# Designing a minibinder against a surfactant protein D-like target

## The target and the site

The target is a pulmonary surfactant-associated protein D-like protein from Gigantopelta aegis, possibly just one domain of it. All structures and outcomes described here come from computation, and none has been measured.

Target sequence: MRLNRSNLCIKLFVKRKSLDDARRSCSQTSARLVVLDTEEKNTDVGEYIKGTKDTATYLIGLTDVKEEGRFVWENGKDVVFSNWYNSQPDDNTGKNCVVFFPTTYQWYNYPCTDQKYICEKRF

Starting binder, 63 residues: PTKKEVLKLFLDFALDEEEEMKENGEKEDDDFFIFAIYNGEKYTVESKKYIKEAIEFVKKELA

The predicted pose of the binder on its target:
């Protein structure tokens, strides 16, 4: 019997943009910054980026811009599955965005400065 | 979701990129990657060079 797998549709953008500009970019195709809310999805995305041999970080759809310290996905849900690096997120009001490290598949909270980013289609 | 639904979303990303390329030209520093998975089957476009072939392939699969 074949195991069910994640179904996903993403686009990696290597041109760096701020959070607001990245959100607008994803919206042009009715997409959003990627939601990595399962281990399987997190791994599938990581495996794909690793295959491109890009080691740069990518902005994902997790922020605490609405309420400091409370990270919420672009689909409005709180974090349940997480893959934070070590003691992340740290308690820093200047780091309201989250980046994905394709070498480790881990997340770091980070300033919302220009980053590569990942858009995903919704089903 | 169905395979066709996933491929239509992949196609939408690809067509948007093709339209952007017509407006802004083809530049290497504007590289992108489109990736979809449906039940373990993987579909990718890894550069602007292959966008037209990818669009054609998906349109055939959707026909």
């Amino acid at each position: 019997m074949r195991l069910n797998r994640s179904n996903l549709c993403i686009k990696l953008f290597v041109k760096r943009k701020s959070l607001d500009d990245a959100r607008r970019s994803c919206s042009q195709t009715s997409a959003r910054l990627v939601v990595l809310d399962t281990e399987e999805k997190n791994t599938d995305v990581g495996e794909y980026i690793k295959g491109t041999k890009d080691t740069a970080t990518y902005l994902i759809g997790l922020t605490d811009v609405k309420e400091e310290g409370r990270f919420v996905w672009e689909n409005g849900k709180d974090v349940v599955f997480s893959n934070w690096y070590n003691s992340q997120p740290d308690d820093n009001t200047g780091k309201n965005c989250v980046v994905f490290f394709p070498t480790t598949y881990q997340w770091y909270n980070y300033p919302c400065t220009d980053q590569k980013y990942i858009c995903e289609k919704r089903f | 979701p169905t395979k066709k639904e996933v491929l239509k979303l992949f196609l939408d990303f690809a067509l948007d990129e093709e339209e952007e390329m017509k407006e802004n030209g083809e530049k290497e520093d504007d590289d992108f990657f489109i990736f979809a998975i449906y039940n373990g089957e993987k579909y990718t476009v890894e550069s602007k060079k292959y966008i037209k072939e990818a669009i054609e392939f998906v349109k055939k699969e959707l026909a």

The site centres on the target strand from Leu8 to Phe13. The binder's first strand pairs with it through backbone hydrogen bonds and reaches the target helix bearing Tyr48 and Thr52. The binder's first helix covers a neighbouring surface that includes the target's Cys9, Thr29, Lys121 and Phe123.

Each candidate carries substitutions in the binder and is compared with the running best, initially the starting design.

## Leu9→Asn and Phe33→Val

Leu9, in the first helix, packs on the target's Cys9, Lys121 and Phe123. Phe33, in the first strand, hydrogen-bonds through its backbone to the target's Leu12 and rests against Leu12, Tyr48 and Thr52.

Note on this pair: predicted binding stays put, so the running best stands. Asn9 lets go of Phe123 and Val33 of Thr52, while the binder's Asp31 picks up the target's Val14. The backbone bond survives, and may matter more than either large side chain.

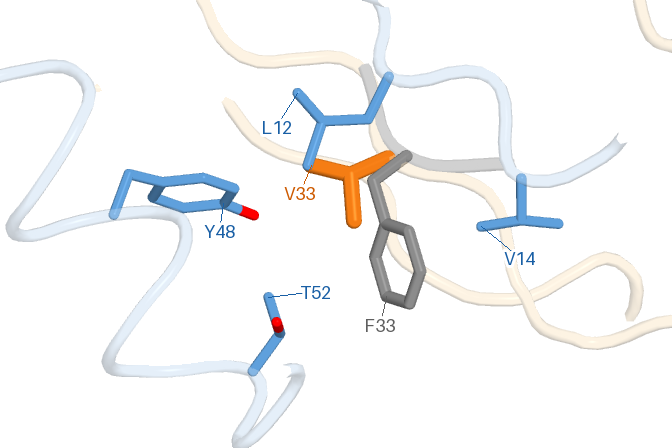
Phe33→Val beside the target's Leu12, Val14, Tyr48 and Thr52, with the old side chain gray, the new one orange and target residues blue. Each close-up shows one of several predicted models, with close polar atoms joined by dashes; the text counts only contacts that most of the models share.

## Asp12→Glu

Asp12, in the first helix, packs against the target's Lys121 and forms a salt bridge with it.

With Glu introduced, computed affinity holds steady, and the substitution is set aside. The packing goes but the bridge remains, suggesting that the flexible lysine can meet an acid of either length.

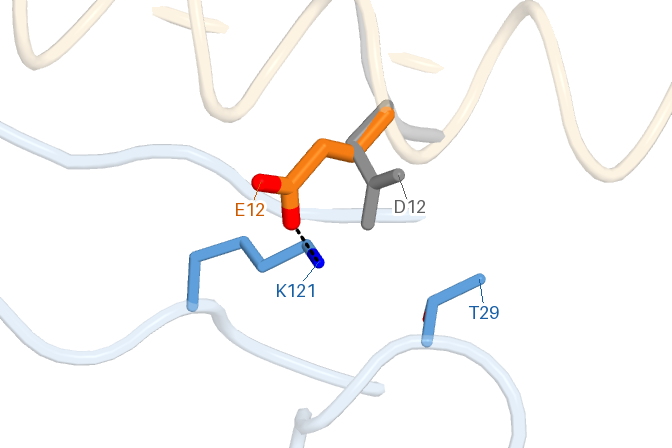
Asp12→Glu with the target's Thr29 and Lys121.

## Glu23→Lys and Ile37→Val

Glu23, in the first helix, has no lasting contact with the target. Ile37, in the first strand, makes a backbone hydrogen bond to the target's Leu8 and touches Leu8 and Asp44.

This variant is predicted to engage the target more strongly, and it becomes the running best. Lys23 stays clear of the target, while Val37 keeps Leu8 and trades Asp44 for Tyr48. The binder's Phe35 shifts off Leu8 onto Leu12 and Thr52, and its Lys42 meets Tyr48 as its Phe33 and Thr44 leave that ring. The smaller valine may let the strand settle differently, but the charge reversal could also contribute, so neither gets sole credit.

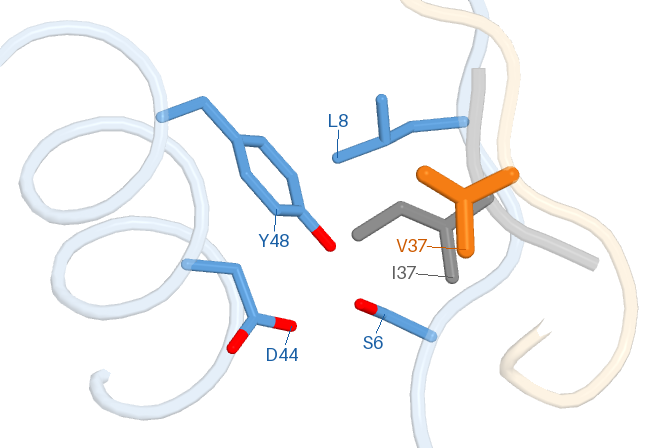
Ile37→Val with the target's Ser6, Leu8, Asp44 and Tyr48.

## Phe35→Trp

Phe35, midway along the first strand, bonds through its backbone to the target's Ile10 and lies against Ile10, Leu12, Tyr48 and Thr52.

My read on the prediction: probably a loss in affinity, so Phe35 stays. Tryptophan has the same partners, which leaves the loss unexplained by contacts. Its larger ring may fit this mostly hydrophobic patch less comfortably.

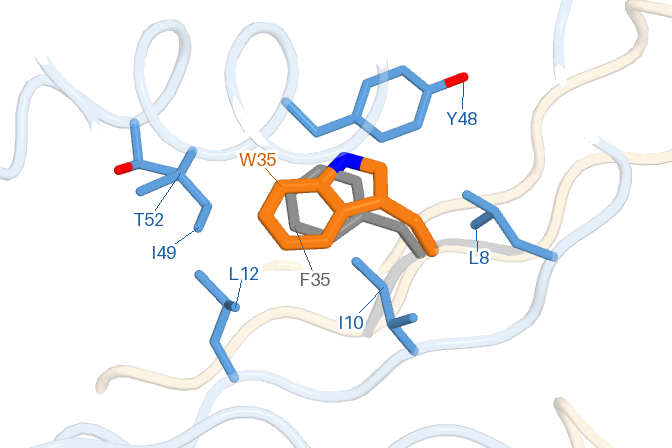
Phe35→Trp among the target's Leu8, Ile10, Leu12, Tyr48, Ile49 and Thr52.

## Glu17→Lys

Glu17, in the first helix, forms a salt bridge with the target's Lys11.

Where this substitution is made, modelled affinity is preserved, and the running best is unchanged. Lys17 only grazes Lys11. The bridge apparently adds little, as is common for ion pairs exposed to water.

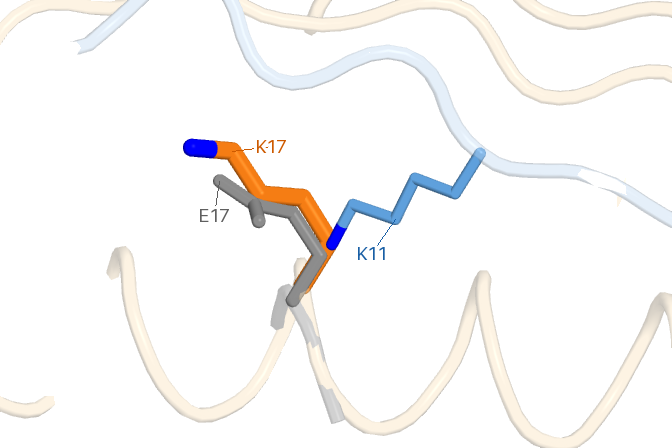
Glu17→Lys with the target's Lys11.

## Leu9→Phe and Phe33→Lys

The binder's Leu9 sits against the target's Cys9, Lys121 and Phe123. Its Phe33 pairs with the target's Leu12 and touches Thr52.

With both substitutions, the predicted association seems to deteriorate sharply, and the candidate is dropped. No reliable bound arrangement emerges. The ring may crowd position 9, or Lys33 may be unwelcome near the target's own lysines; the pair cannot separate these explanations.

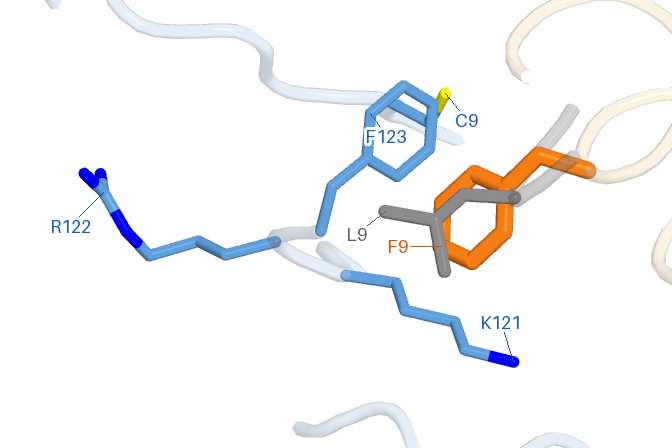
Leu9→Phe with the target's Cys9, Lys121, Arg122 and Phe123.

## Asn39→Val and Gly40→Glu

Both residues lie in the loop after the first strand. Asn39 has a hydrogen bond involving backbone with the target's Asn7, and Gly40 brushes the target's Asn4.

Note on these loop substitutions: predicted binding goes far down, and neither is kept. The binder can no longer be placed with confidence. Asparagine and glycine readily adopt turn conformations that other residues resist, so either replacement might distort the loop.

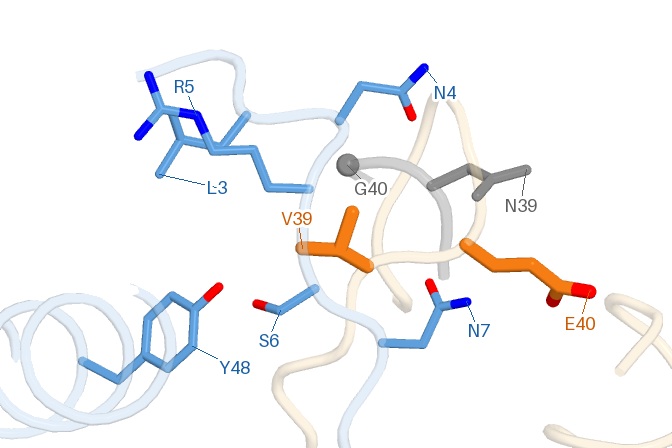
Asn39→Val and Gly40→Glu, laid onto the earlier design's pose, with the target's Leu3 through Asn7 and Tyr48.

## Phe13→Gln and Ile34→Arg

Phe13 projects from the first helix into a patch formed by the target's Cys9, Ile10, Lys11, Thr29, Ala31, Cys119 and Lys121. Ile34, in the first strand, leans on the target's Lys11.

With both introduced, computed affinity falls steeply, and the candidate is discarded. There is no dependable model of the complex. Glutamine may fill the patch poorly, and arginine may repel Lys11, but this pair cannot apportion the blame.

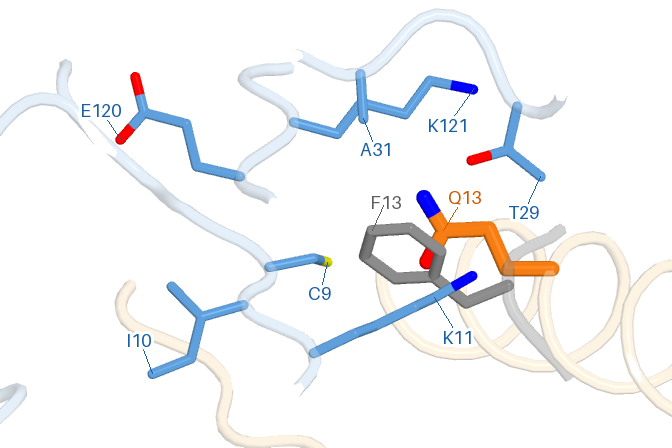
Phe13→Gln with the target's Cys9, Ile10, Lys11, Thr29, Ala31, Glu120 and Lys121.

## Asp31→Met and Phe33→Glu

Asp31, in the loop before the first strand, skims the target's Val14. Phe33 contacts the target's Leu12 and Thr52.

This variant is predicted to engage the target about as strongly as the running best, which stays in place. Met31 packs on Val14, Glu33 retains only its backbone bond to Leu12, and the binder's Phe35 loses Thr52. The ring at position 33 again looks dispensable, although methionine could be compensating.

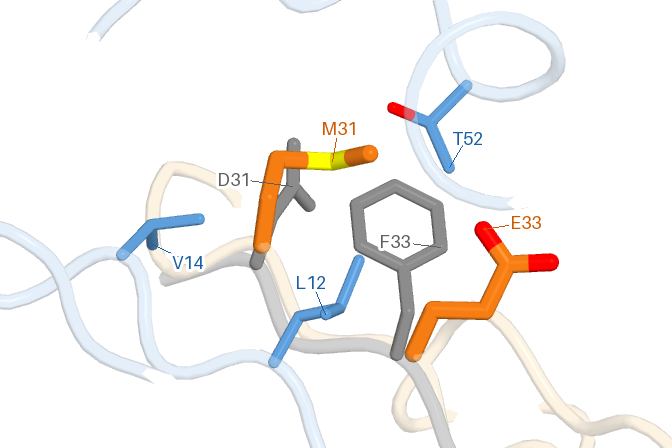
Asp31→Met and Phe33→Glu with the target's Leu12, Val14 and Thr52.

## Leu9→Thr

Here Leu9, which touches the target's Cys9, Lys121 and Phe123, changes alone.

My read on the prediction: probably no real difference, so threonine is not adopted. It reaches the same partners, suggesting that leucine's full length is unnecessary.

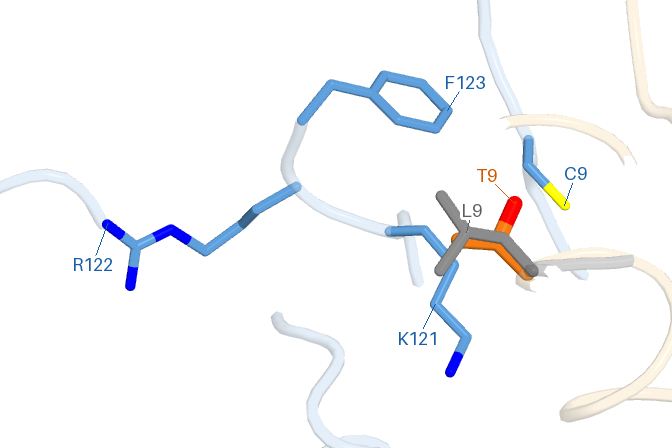
Leu9→Thr with the target's Cys9, Lys121, Arg122 and Phe123.

## Leu9→Ala

The same leucine, facing the target's Cys9, Lys121 and Phe123, is now cut back to a methyl group.

Where alanine is placed, modelled affinity climbs, giving a new running best. Ala9 keeps those contacts, and the binder's Glu5 now packs on Phe123. A small side chain may let the helix sit closer. Alanine also favors helices more than threonine or asparagine, which could explain why they bring no similar gain.

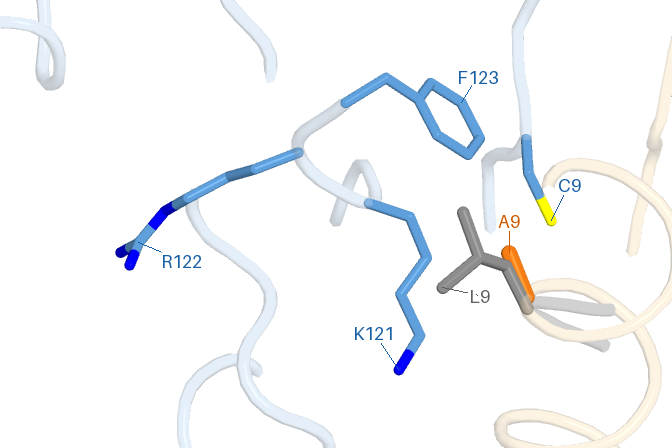
Leu9→Ala with the target's Cys9, Lys121, Arg122 and Phe123.

## Phe10→Met

Phe10, in the first helix, makes only glancing contact with the target's Cys9.

With methionine, the predicted association seems to deteriorate badly, so Phe10 remains. Met10 is equally peripheral, yet contacts shift elsewhere. The binder's Phe35 moves from the target's Leu12 and Thr52 to Leu8, and its Asp12 stops packing on Lys121. Its Glu17 gains packing on Lys11, and its Ile34 a backbone hydrogen bond to Tyr48. The ring may brace the binder internally, holding helix and strand in position.

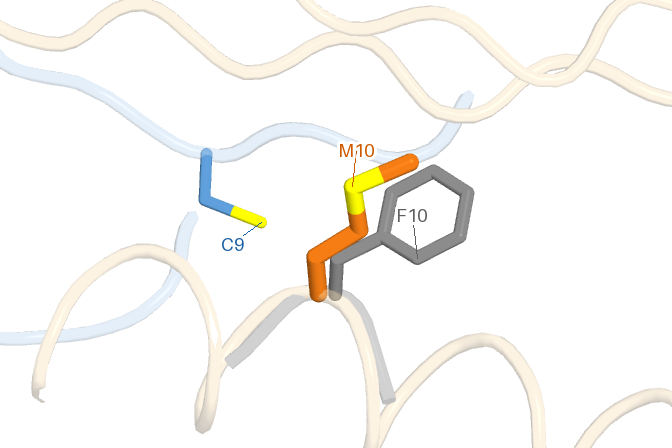
Phe10→Met with the target's Cys9.

## Phe13→Gln

Phe13, nestled among the target's Cys9, Ile10, Lys11, Thr29, Ala31, Cys119 and Lys121, is now replaced alone.

Note on Phe13→Gln: predicted binding drops drastically, and the substitution is rejected. Again no convincing complex is found, so this change is sufficient for a collapse without Arg34. A polar amide presumably cannot replace a broad ring against cysteines, alanine and the hydrocarbon stems of lysines.

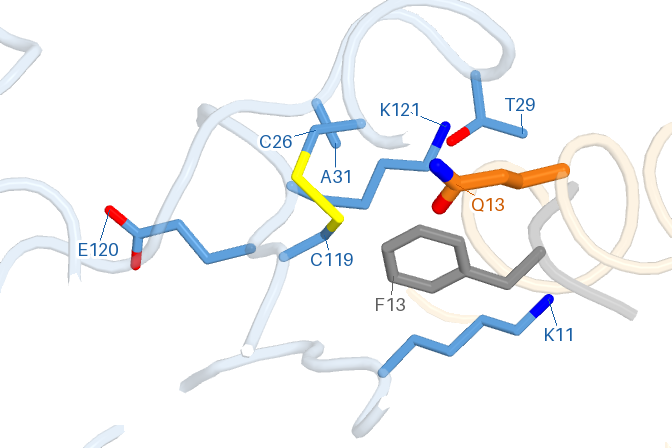
Phe13→Gln, laid onto the earlier design's pose, with the target's Lys11, Cys26, Thr29, Ala31, Cys119, Glu120 and Lys121.

## Lys8→Ser

The binder's Lys8 lies in the first helix and makes no consistent contact with the target.

With serine introduced, computed affinity holds steady, and the running best stands. Ser8 is also out of contact, which probably explains the indifference.

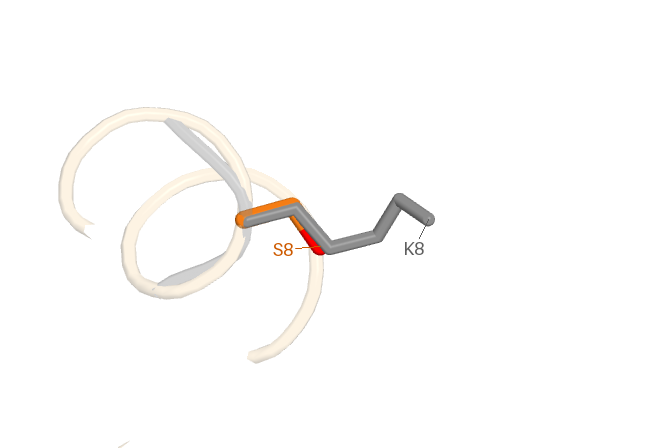
Lys8→Ser, with no target residue close enough to be drawn.

## Phe10→Tyr

Phe10, at the fringe of the target's Cys9, now gains a hydroxyl group.

The Tyr10 variant is predicted to engage the target about as strongly as the running best, and is not carried forward. Contact with Cys9 stays marginal. Set beside methionine, this supports a structural role for the aromatic ring.

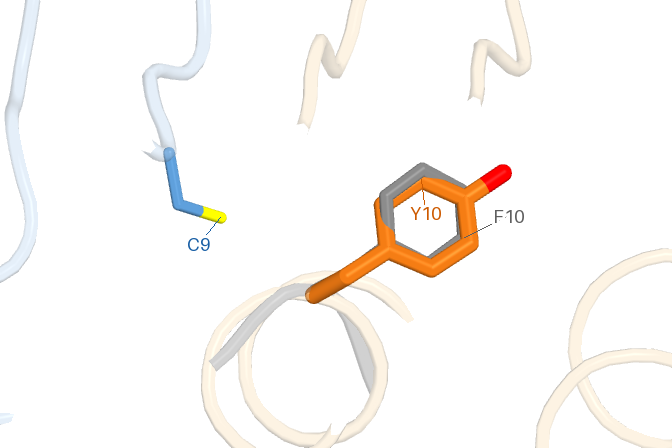
Phe10→Tyr with the target's Cys9.

## Asn39→Ser

Asn39, the loop residue hydrogen-bonded to the target's Asn7, now changes with Gly40 intact.

My read on the prediction: probably a large loss in affinity, so Asn39 stays. The binder has no well-defined placement. Even a small polar replacement fails, suggesting that asparagine's particular geometry supports the turn and its bond to the target.

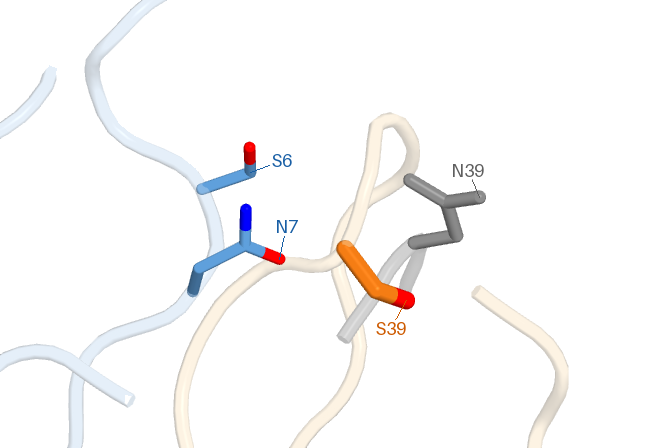
Asn39→Ser with the target's Ser6 and Asn7.

## Glu17→Asp

Glu17, salt-bridged to the target's Lys11, is shortened by a methylene group.

Where this substitution is made, modelled affinity slips, and Glu17 is retained. Asp17 still forms the bridge, so the contacts do not explain the loss. Since lysine is tolerated here, length or helix preference may matter more than charge; aspartate is the shortest of these residues and the poorest helix former.

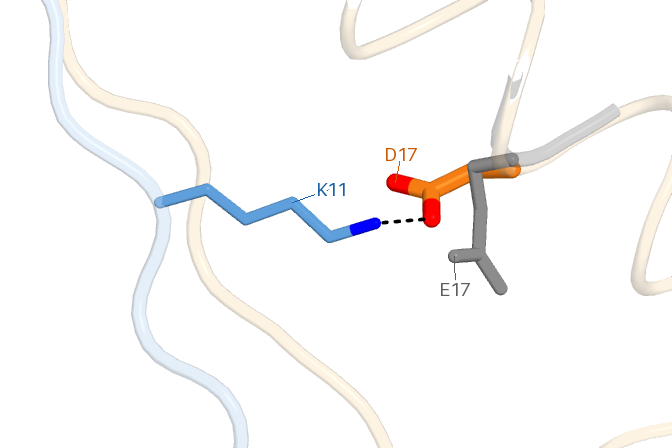
Glu17→Asp with the target's Lys11.

## Asp16→Phe

Asp16, a helical turn beyond the binder's Phe13, rests on the target's Thr29.

With phenylalanine, the predicted association seems to improve, and this candidate becomes the running best. Phe16 covers both Gln28 and Thr29 on the target helix. The binder's Glu17 also gains packing on Lys11, its Phe33 reaches Val14, and its Asp31 forms a backbone hydrogen bond with Val14. The ring probably buries more surface than aspartate while suiting the binder's helix better.

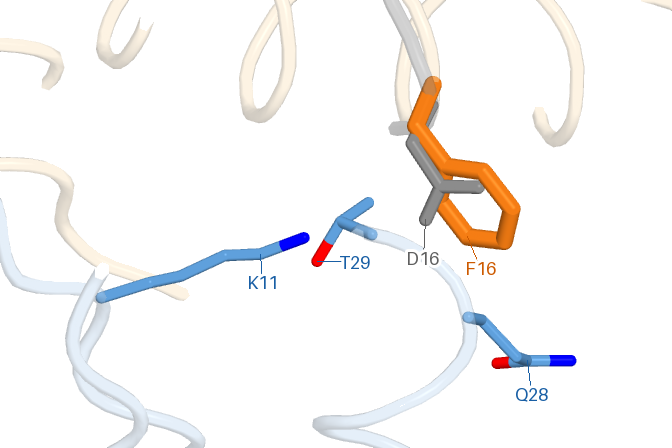
Asp16→Phe with the target's Lys11, Gln28 and Thr29.

## What this target wants from a binder

The best design overall carries Leu9→Ala, Asp16→Phe, Glu23→Lys and Ile37→Val. It is predicted to bind far better than the start, with a confidently modelled interface.

Final binder: PTKKEVLKAFLDFALFEEEEMKKNGEKEDDDFFIFAVYNGEKYTVESKKYIKEAIEFVKKELA

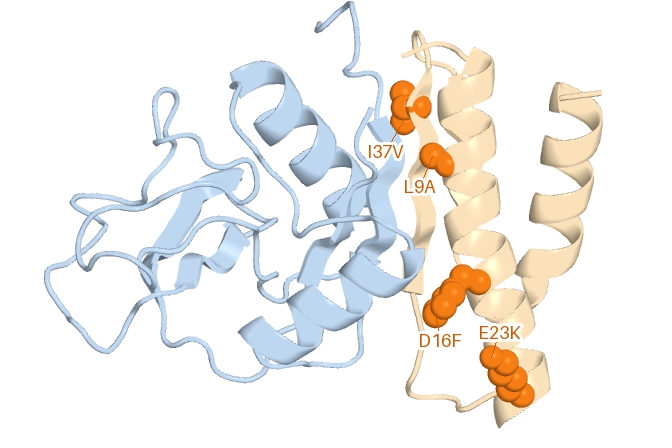
The whole final complex, with the target pale blue, the binder pale orange and side chains that differ from the start as orange spheres.

The predictions favor a binder strand whose backbone at positions 33, 35 and 37 pairs with the target's Leu12, Ile10 and Leu8. Position 35 prefers phenylalanine to tryptophan, while position 33 is more forgiving. Valine suits position 37, though it is only seen together with Lys23. Asn39 should remain beside the target's Asn7.

On the binder's helix, the predictions favor Phe13 in the patch around the target's Cys9 and Ala31, Phe16 over the target's Gln28 and Thr29, a small alanine at position 9 and an aromatic ring at position 10. Either acid serves at position 12, and position 17 accepts long side chains of either charge.

The substitutions they disfavor are glutamine at 13, methionine at 10, serine at 39, tryptophan at 35 and aspartate at 17, along with the pairs Phe9 with Lys33 and Val39 with Glu40.